The starting design is a nanobody lying across the strands and loops of a cupin 2 conserved barrel domain-containing protein from Hyphomicrobiales.

Target sequence: MTKLRETISVSMTKILSFFTRDRDELMKQPMFTPFKVIDGVFVGGIVMVKDTDWEMHPSGDETLTLLSGRIDIVFLEGGREVTSSLHPSQSCIVPKGVWHRQVVLAESKLIFQTYGTDTQHRKYQPQA

Starting nanobody: QVQLQESGGGLVQAGGSLRLSCTTSGLTSSVFAVSWFRQAPGEEREFVGAIMLDDGEADYADSVKGRFTISRDNAKNTFYLQMNSLKTEDTAVYYCAATAPRRGGSYSPQFYWGQGTQVTVSS

In silico complex, binder last:
């Protein structure tokens, strides 16, 4: 059942105030610094300038919402890479258990909503 | 090193109350939340509630809203889970956890877990 947690609009004031802060100050924050928890989901914002390594969230779906910039989200599906382009005002659901990485095509402002428990990581190593 | 230890579990009748304690040491300034989880035999670990350390706001799973309350005592480095109107469905091992940003610039948190304390609610 889709609950209203995708519309964590109760936190809208905090989201708006986060992104009106000075950009250089935001870039000094640890990458995972949420400002709210709702029903076990951490909600936060981030300014992204570089690609990520692989992550997998076994505890629940992650929602990523792009406010500005451009990100490709790369999923591993049956050993193949599948890319989904994320444009401003769009959201993408990262299903639990699915390895993914983010390719940052322009400096981007992103909202994350994620459970975070037991998240796993792998270094991205491009094969020649 | 962040360490957490739960205490206060036990046997309680349905409709009763119990207060769990989570004593912490080594909390760094980067820790942003303390959470309670529970796990019944054969079940996945379930979120119960969390408190954000910067502003003291707390949130709870729907199944415990209105019955459970998280509080903190800074002088004792202790967090509490007050459980009222207990039901047999609340029987589980209860864990507290501290959450911080993961080192190395990851987009995920690091959890530090306590050992757990058993709560058994009898009818």
């Amino acid at each position: 059942m889709t609950k209203l947690r995708e519309t964590i609009s109760v936190s809208m004031t905090k989201i708006l105030s986060f992104f009106t802060r000075d950009r250089d100050e935001l870039m000094k924050q640890p990458m995972f610094t949420p400002f709210k928890v709702i029903d076990g989901v951490f909600v936060g914002g981030i300014v992204m300038v570089k690609d990520t390594d692989w992550e997998m969230h076994p505890s629940g779906d992650e929602t990523l919402t792009l406010l500005s910039g451009r990100i490709d989200i790369v999923f591993l599906e049956g050993g193949r890479e599948v890319t989904s382009s994320l444009h401003p005002s769009q959201s993408c659901i990262v299903p639990k258990g699915v390895w993914h990485r983010q390719v940052v095509l322009a400096e981007s402002k992103l909202i994350f909503q994620t459970y975070g428990t037991d998240t796993q990581h792998r270094k991205y190593q491009p094969q020649a | 090193q962040v360490q957490l230890q739960e205490s206060g579990g036990g046997l309680v009748q349905a409709g009763g109350s119990l207060r769990l304690s989570c004593t912490t040491s080594g909390l760094t300034s980067s820790v942003f939340a303390v959470s309670w989880f529970r796990q019944a035999p054969g079940e996945e670990r379930e979120f119960v509630g969390a408190i954000m350390l910067d502003d003291g706001e707390a949130d709870y799973a729907d199944s415990v809203k209105g019955r459970f309350t998280i509080s903190r005592d800074n002088a004792k480095n202790t967090f509490y889970l007050q459980m009222n109107s207990l039901k047999t469905e609340d029987t589980a091992v209860y864990y507290c956890a501290a959450t911080a940003p993961r080192r190395g610039g990851s987009y995920s948190p690091q959890f530090y877990w306590g050992q757990g304390t058993q709560v058994t609610v009898s009818s």

Numbering runs sequentially along each chain, not by an antibody scheme. All structures and binding effects here are model predictions, and experiments might show something different.

The binder's CDR1 and parts of CDR3 cover a hydrophobic patch formed by target Phe32, Pro34 and Phe42. CDR2 follows target residues 35 to 39 and makes salt bridges to target Lys14 and Lys36. CDR3 also reaches target Glu55 and His121, and joins framework residues along the target's 116–119 loop. Each step tests swaps in the binder against the baseline, the best design so far.

Step 1 is p.Phe111Asn, and predicted binding is weaker. This CDR3 ring rests against target Phe42, Gly116 and Thr117, whereas Asn only hydrogen bonds to the Gly116 backbone. That bond probably cannot repay the lost nonpolar surface.

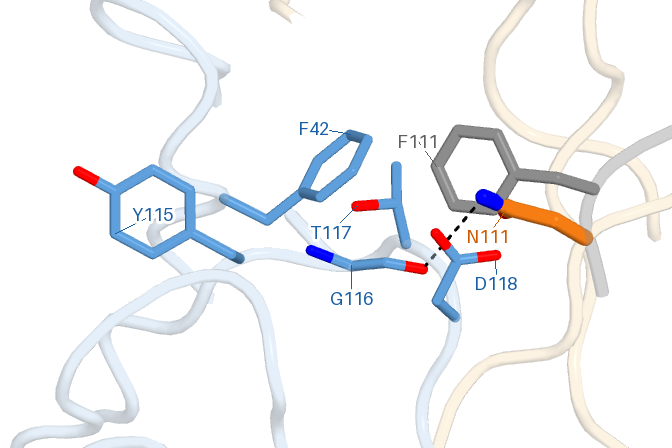
The p.Phe111Asn swap near target Phe42, Gly116 and Thr117, with the old side chain gray, the new one orange and target residues blue. Throughout, dashed lines are the polar contacts of just the one model drawn; the text counts only contacts that most of the models share.

Step 2, p.Phe32Leu in CDR1, leaves predicted affinity about the same. Leu still meets target Phe32 and Pro34 but no longer reaches Phe42, so a smaller hydrophobe seems adequate here. The baseline keeps Phe.

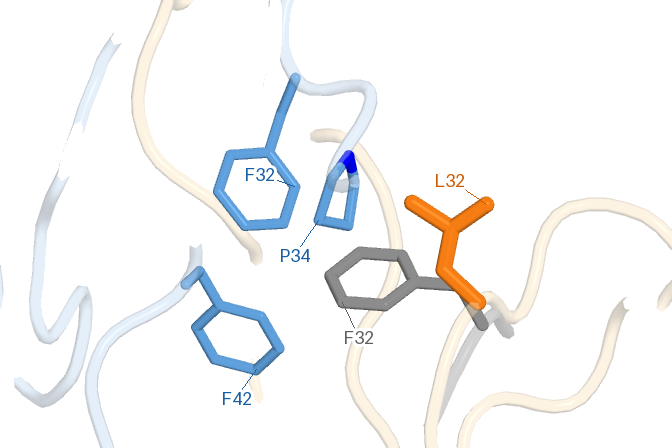
The p.Phe32Leu swap with target Phe32, Pro34 and Phe42.

In step 3, p.Arg102Lys makes no real difference to the modelled interaction. Lys stays against target His121 without Arg's hydrogen bond, suggesting that this CDR3 bond is dispensable.

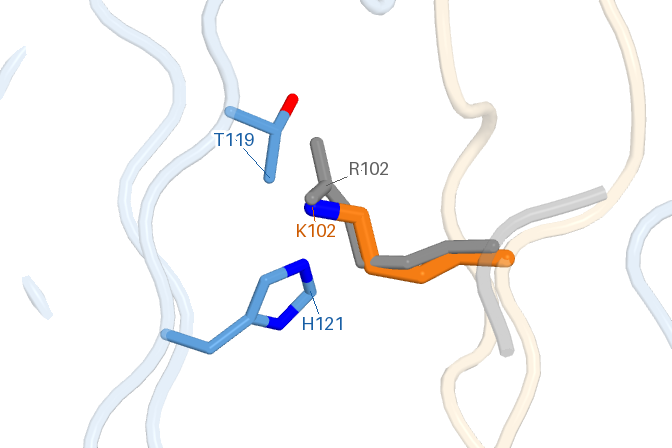
The p.Arg102Lys swap beside target Thr119 and His121.

Step 4 combines p.Phe32Leu with p.Phe111Tyr and is predicted to bind worse. Tyr still covers target Gly116 and Thr117, but both swapped residues lose target Phe42. Since Leu32 alone is tolerated, suspicion falls on the added hydroxyl or on the combined loss.

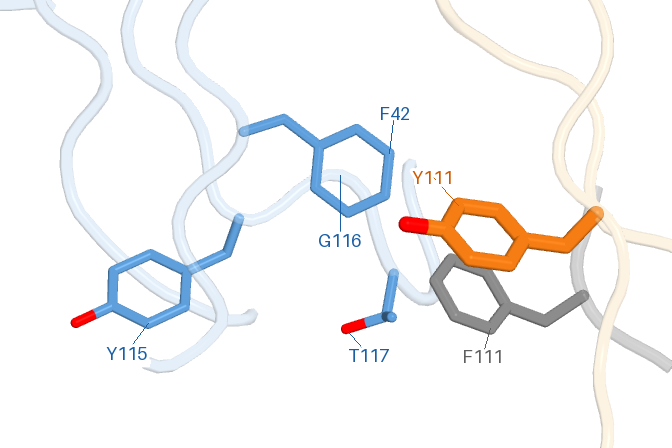
The p.Phe111Tyr swap among target Phe42, Gly116 and Thr117.

With p.Ser108Thr and p.Pro109Tyr in step 5, predicted binding holds level. In CDR3, Tyr109 adds target Phe42 to proline's contacts with target Phe32 and Gly116. Thr108 touches target Glu55 and His121 but lacks serine's hydrogen bond to the histidine. The swaps may offset each other, or both may be neutral.

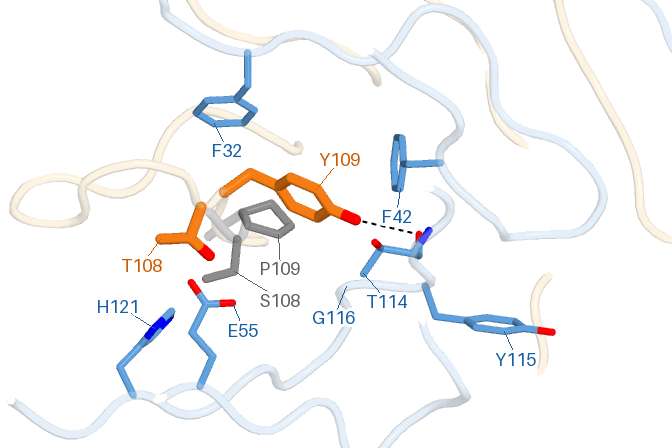
The p.Ser108Thr and p.Pro109Tyr swaps, with target Phe32, Phe42, Glu55 and His121.

Step 6 is p.Pro109Leu, and predicted affinity increases. Where proline meets target Phe32 and Gly116, Leu sits against both target Phe32 and Phe42. Binder Asp54 also gains a salt bridge to target Lys14. Both the Phe42 contact and that bridge appear in step 5 without benefit, so my guess is that the flexible, branched side chain fits between the rings better. Leu109 joins the baseline.

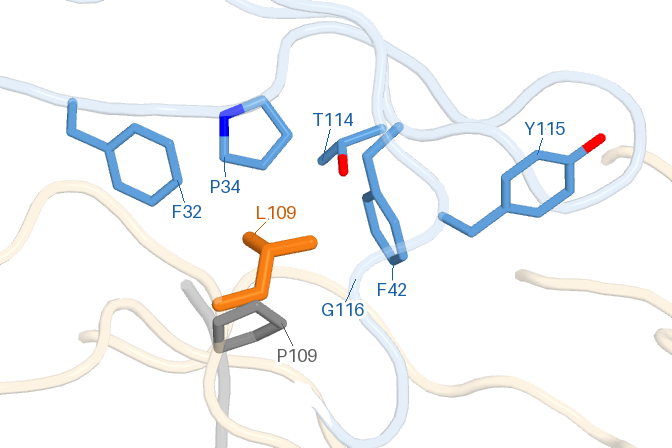
The p.Pro109Leu swap near target Phe32, Pro34 and Phe42.

Step 7 pairs p.Arg102Asp with p.Tyr107Lys, and the modelled interaction gets weaker. Asp102 hydrogen bonds to target His121 but no longer lies against it. Tyr107 in CDR3 spreads over target Met31, Phe32, Ile46, Met48 and Thr52, and bonds to the Val49 backbone. Lys keeps Ile46 and shifts toward target Leu64 and Gln102, forming a salt bridge with Glu62. Putting a charge in this largely hydrophobic site is a plausible cost, though neither swap is tested alone.

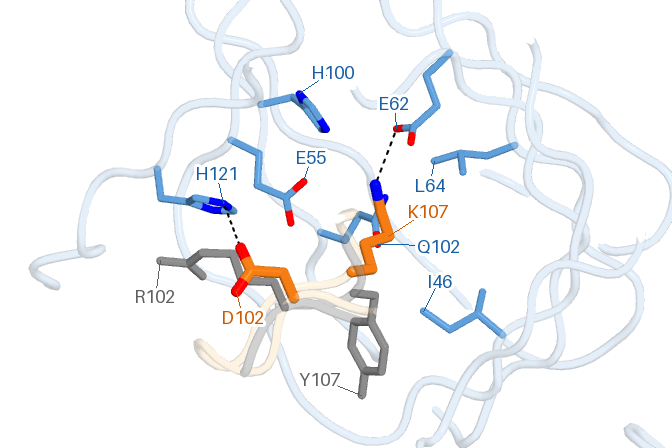
The p.Arg102Asp and p.Tyr107Lys swaps, with target Ile46, Glu62, Leu64 and His121.

For step 8, p.Thr99Val and p.Arg102Tyr, predicted binding is stronger. Val99 in CDR3 keeps threonine's contact with target Phe42 while replacing a hydroxyl with a methyl, which should suit an aromatic neighbor. Tyr102 offers target His121 a ring in place of Arg's charge and hydrogen bond. Binder Gly105 also gains a backbone-to-backbone bond with target Asp53, while binder Phe111 loses touch with Phe42. The credit cannot be divided, and both swaps enter the baseline.

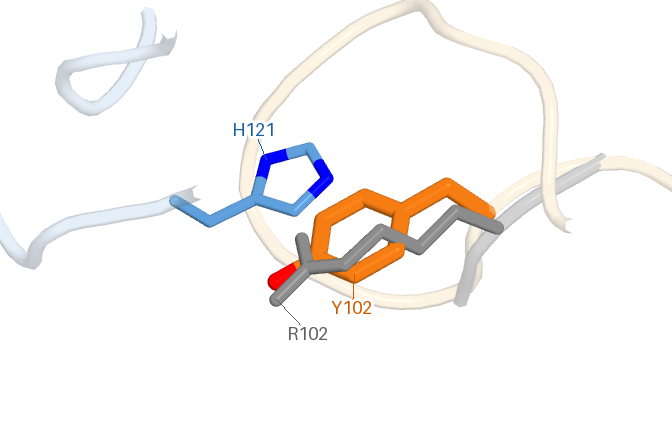
The p.Arg102Tyr swap next to target His121.

In step 9, p.Phe32Leu plus p.Phe111Leu, predicted affinity decreases sharply. Binder residue 32, now lying on target Thr33 and Pro34, keeps only Pro34 as Leu. Leu111 retains target Thr117 but loses Gly116, and the Gly105 backbone bond disappears. Hydrophobicity alone may be insufficient at 111, although Leu32 could also cost more on this baseline than it does earlier.

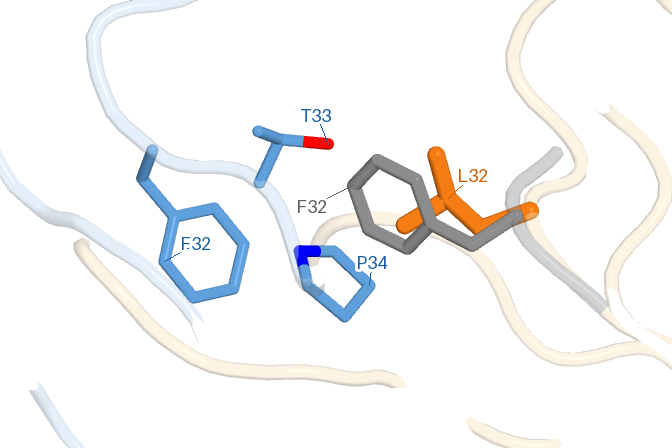
The p.Phe32Leu swap by target Phe32, Thr33 and Pro34.

Step 10, p.Ser106Gly, is predicted to bind about as well as the baseline. This CDR3 serine hydrogen bonds to target Glu55 and His121, while Gly only grazes Thr52 and Glu55. Those bonds may be worth little more than bonds to water.

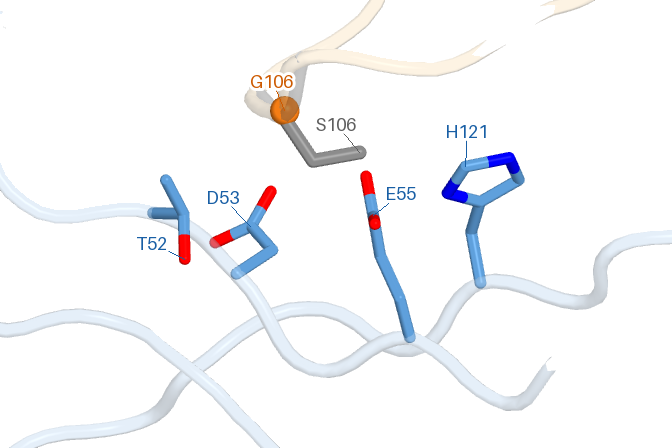
The p.Ser106Gly swap near target Thr52, Glu55 and His121.

Step 11 tries p.Ser108Thr alone, with predicted affinity essentially unchanged. Serine's hydrogen bond, now to target Glu55, gives way to a contact with His121, apparently an even trade.

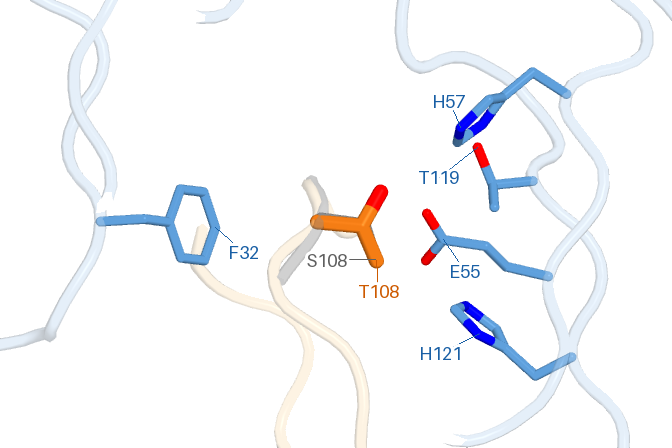
The p.Ser108Thr swap with target Glu55 and His121.

Step 12 brings p.Asp59Leu to CDR2, and the modelled interaction stays comparable. Leu keeps target Val37 and adds Lys36, but cannot hydrogen bond to the target's Asp39 backbone. Binder Asp62 gains a backbone hydrogen bond with Asp39, which may compensate.

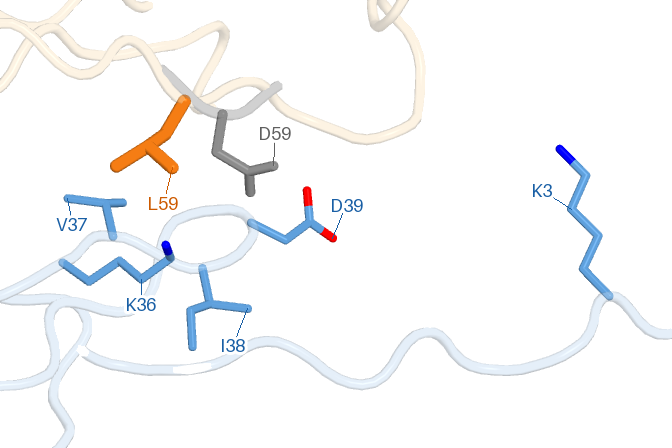
The p.Asp59Leu swap along target Lys36, Val37 and Asp39.

With p.Met52Tyr and p.Ser108Tyr in step 13, predicted affinity decreases. Tyr52 in CDR2 loses methionine's contact with target Pro34 but bonds to the Val37 backbone, while binder Ala50 and Asp59 lose their hold on Val37. Tyr108 exchanges the bond to target Glu55 for contacts with Thr119 and His121. The extra bulk may disturb the fit, but either ring could be responsible.

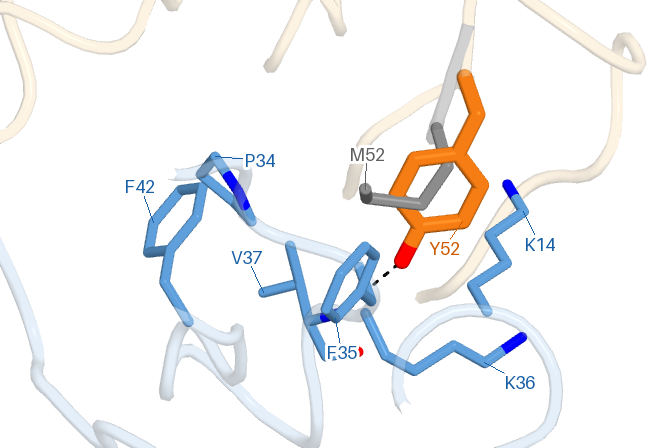
The p.Met52Tyr swap beside target Pro34, Lys36 and Val37.

Step 14 is p.Asp59Tyr with p.Tyr102Phe, and predicted binding is similar to the baseline's. Tyr59 behaves like Leu, meeting target Lys36 and Val37 and giving up the Asp39 bond. Phe102 still rests on target His121, so the tyrosine hydroxyl looks unnecessary.

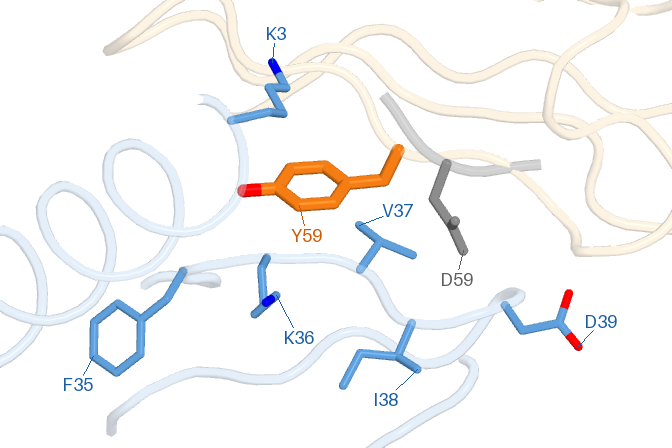
The p.Asp59Tyr swap near target Lys36, Val37 and Asp39.

Step 15, p.Asp59Gly with p.Gly105Met, has no appreciable effect on predicted affinity. Gly59 drops the bond to target Asp39 and only brushes Val37. Met105 preserves the backbone bond to target Asp53 and adds contacts with Lys50 and Asp53, charged partners that probably offer a hydrophobe little reward.

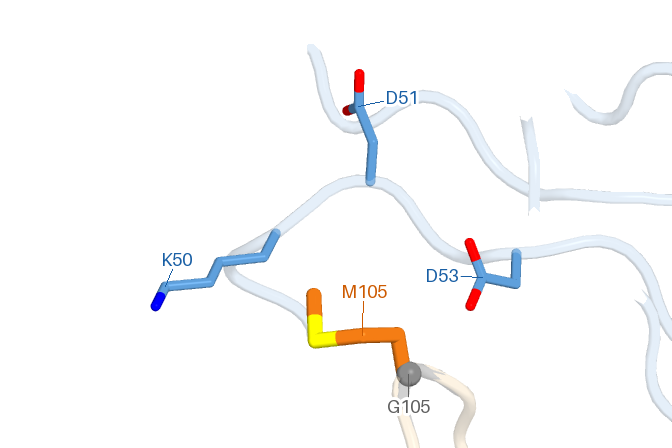
The p.Gly105Met swap by target Lys50, Asp51 and Asp53.

Step 16 combines p.Asp55Asn and p.Phe111Gln, and the design is predicted to bind worse. Asn55 in CDR2 loses the salt bridge to target Lys14. Gln111 stays against target Thr117 and bonds to the Gly116 and Asp118 backbones in place of the ring's contact with Gly116. This echoes step 1, though the lost charge pair may contribute too.

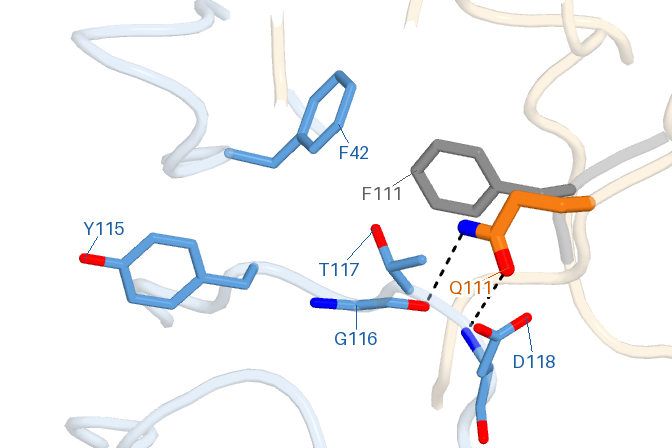
The p.Phe111Gln swap along target Gly116, Thr117 and Asp118.

The best design overall is the baseline from step 8, carrying p.Thr99Val, p.Arg102Tyr and p.Pro109Leu. Its predicted binding is much stronger than the starting design's, and its interface is modelled with confidence.

Final nanobody: QVQLQESGGGLVQAGGSLRLSCTTSGLTSSVFAVSWFRQAPGEEREFVGAIMLDDGEADYADSVKGRFTISRDNAKNTFYLQMNSLKTEDTAVYYCAAVAPYRGGSYSLQFYWGQGTQVTVSS

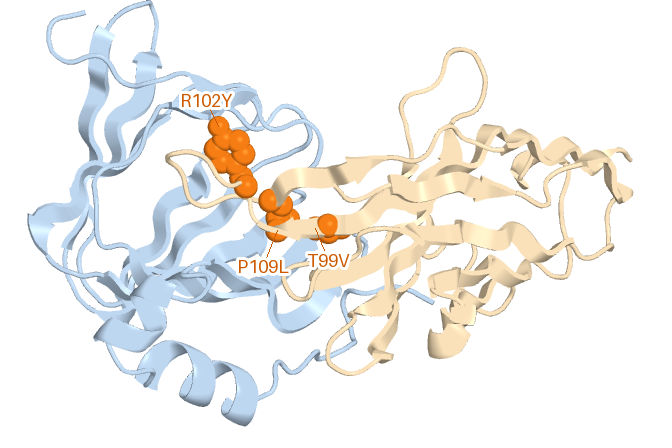
The whole final complex, with the target pale blue, the binder pale orange and side chains that differ from the start as orange spheres.

For this target, the predictions favor nonpolar side chains on the Phe32, Pro34 and Phe42 patch, particularly Leu at binder position 109. They also favor Val99 against Phe42 together with an aromatic residue at 102 against His121. Phe is the preferred residue at binder 111, over the target's Gly116–Thr117 loop, since every design replacing it is predicted to bind worse. Binder Tyr107 in its hydrophobic site, Met52 along the target strand and Asp55 opposite target Lys14 look worth keeping, though that evidence comes only from paired swaps.

Binder positions 59, 105 and 106 appear tolerant, and 108 accepts Ser or Thr. The predictions argue against enlarging 52 and 108 to Tyr together, shrinking 32 and 111 to Leu together, and trading aromatic contacts at 107 or 111 for salt bridges or hydrogen bonds.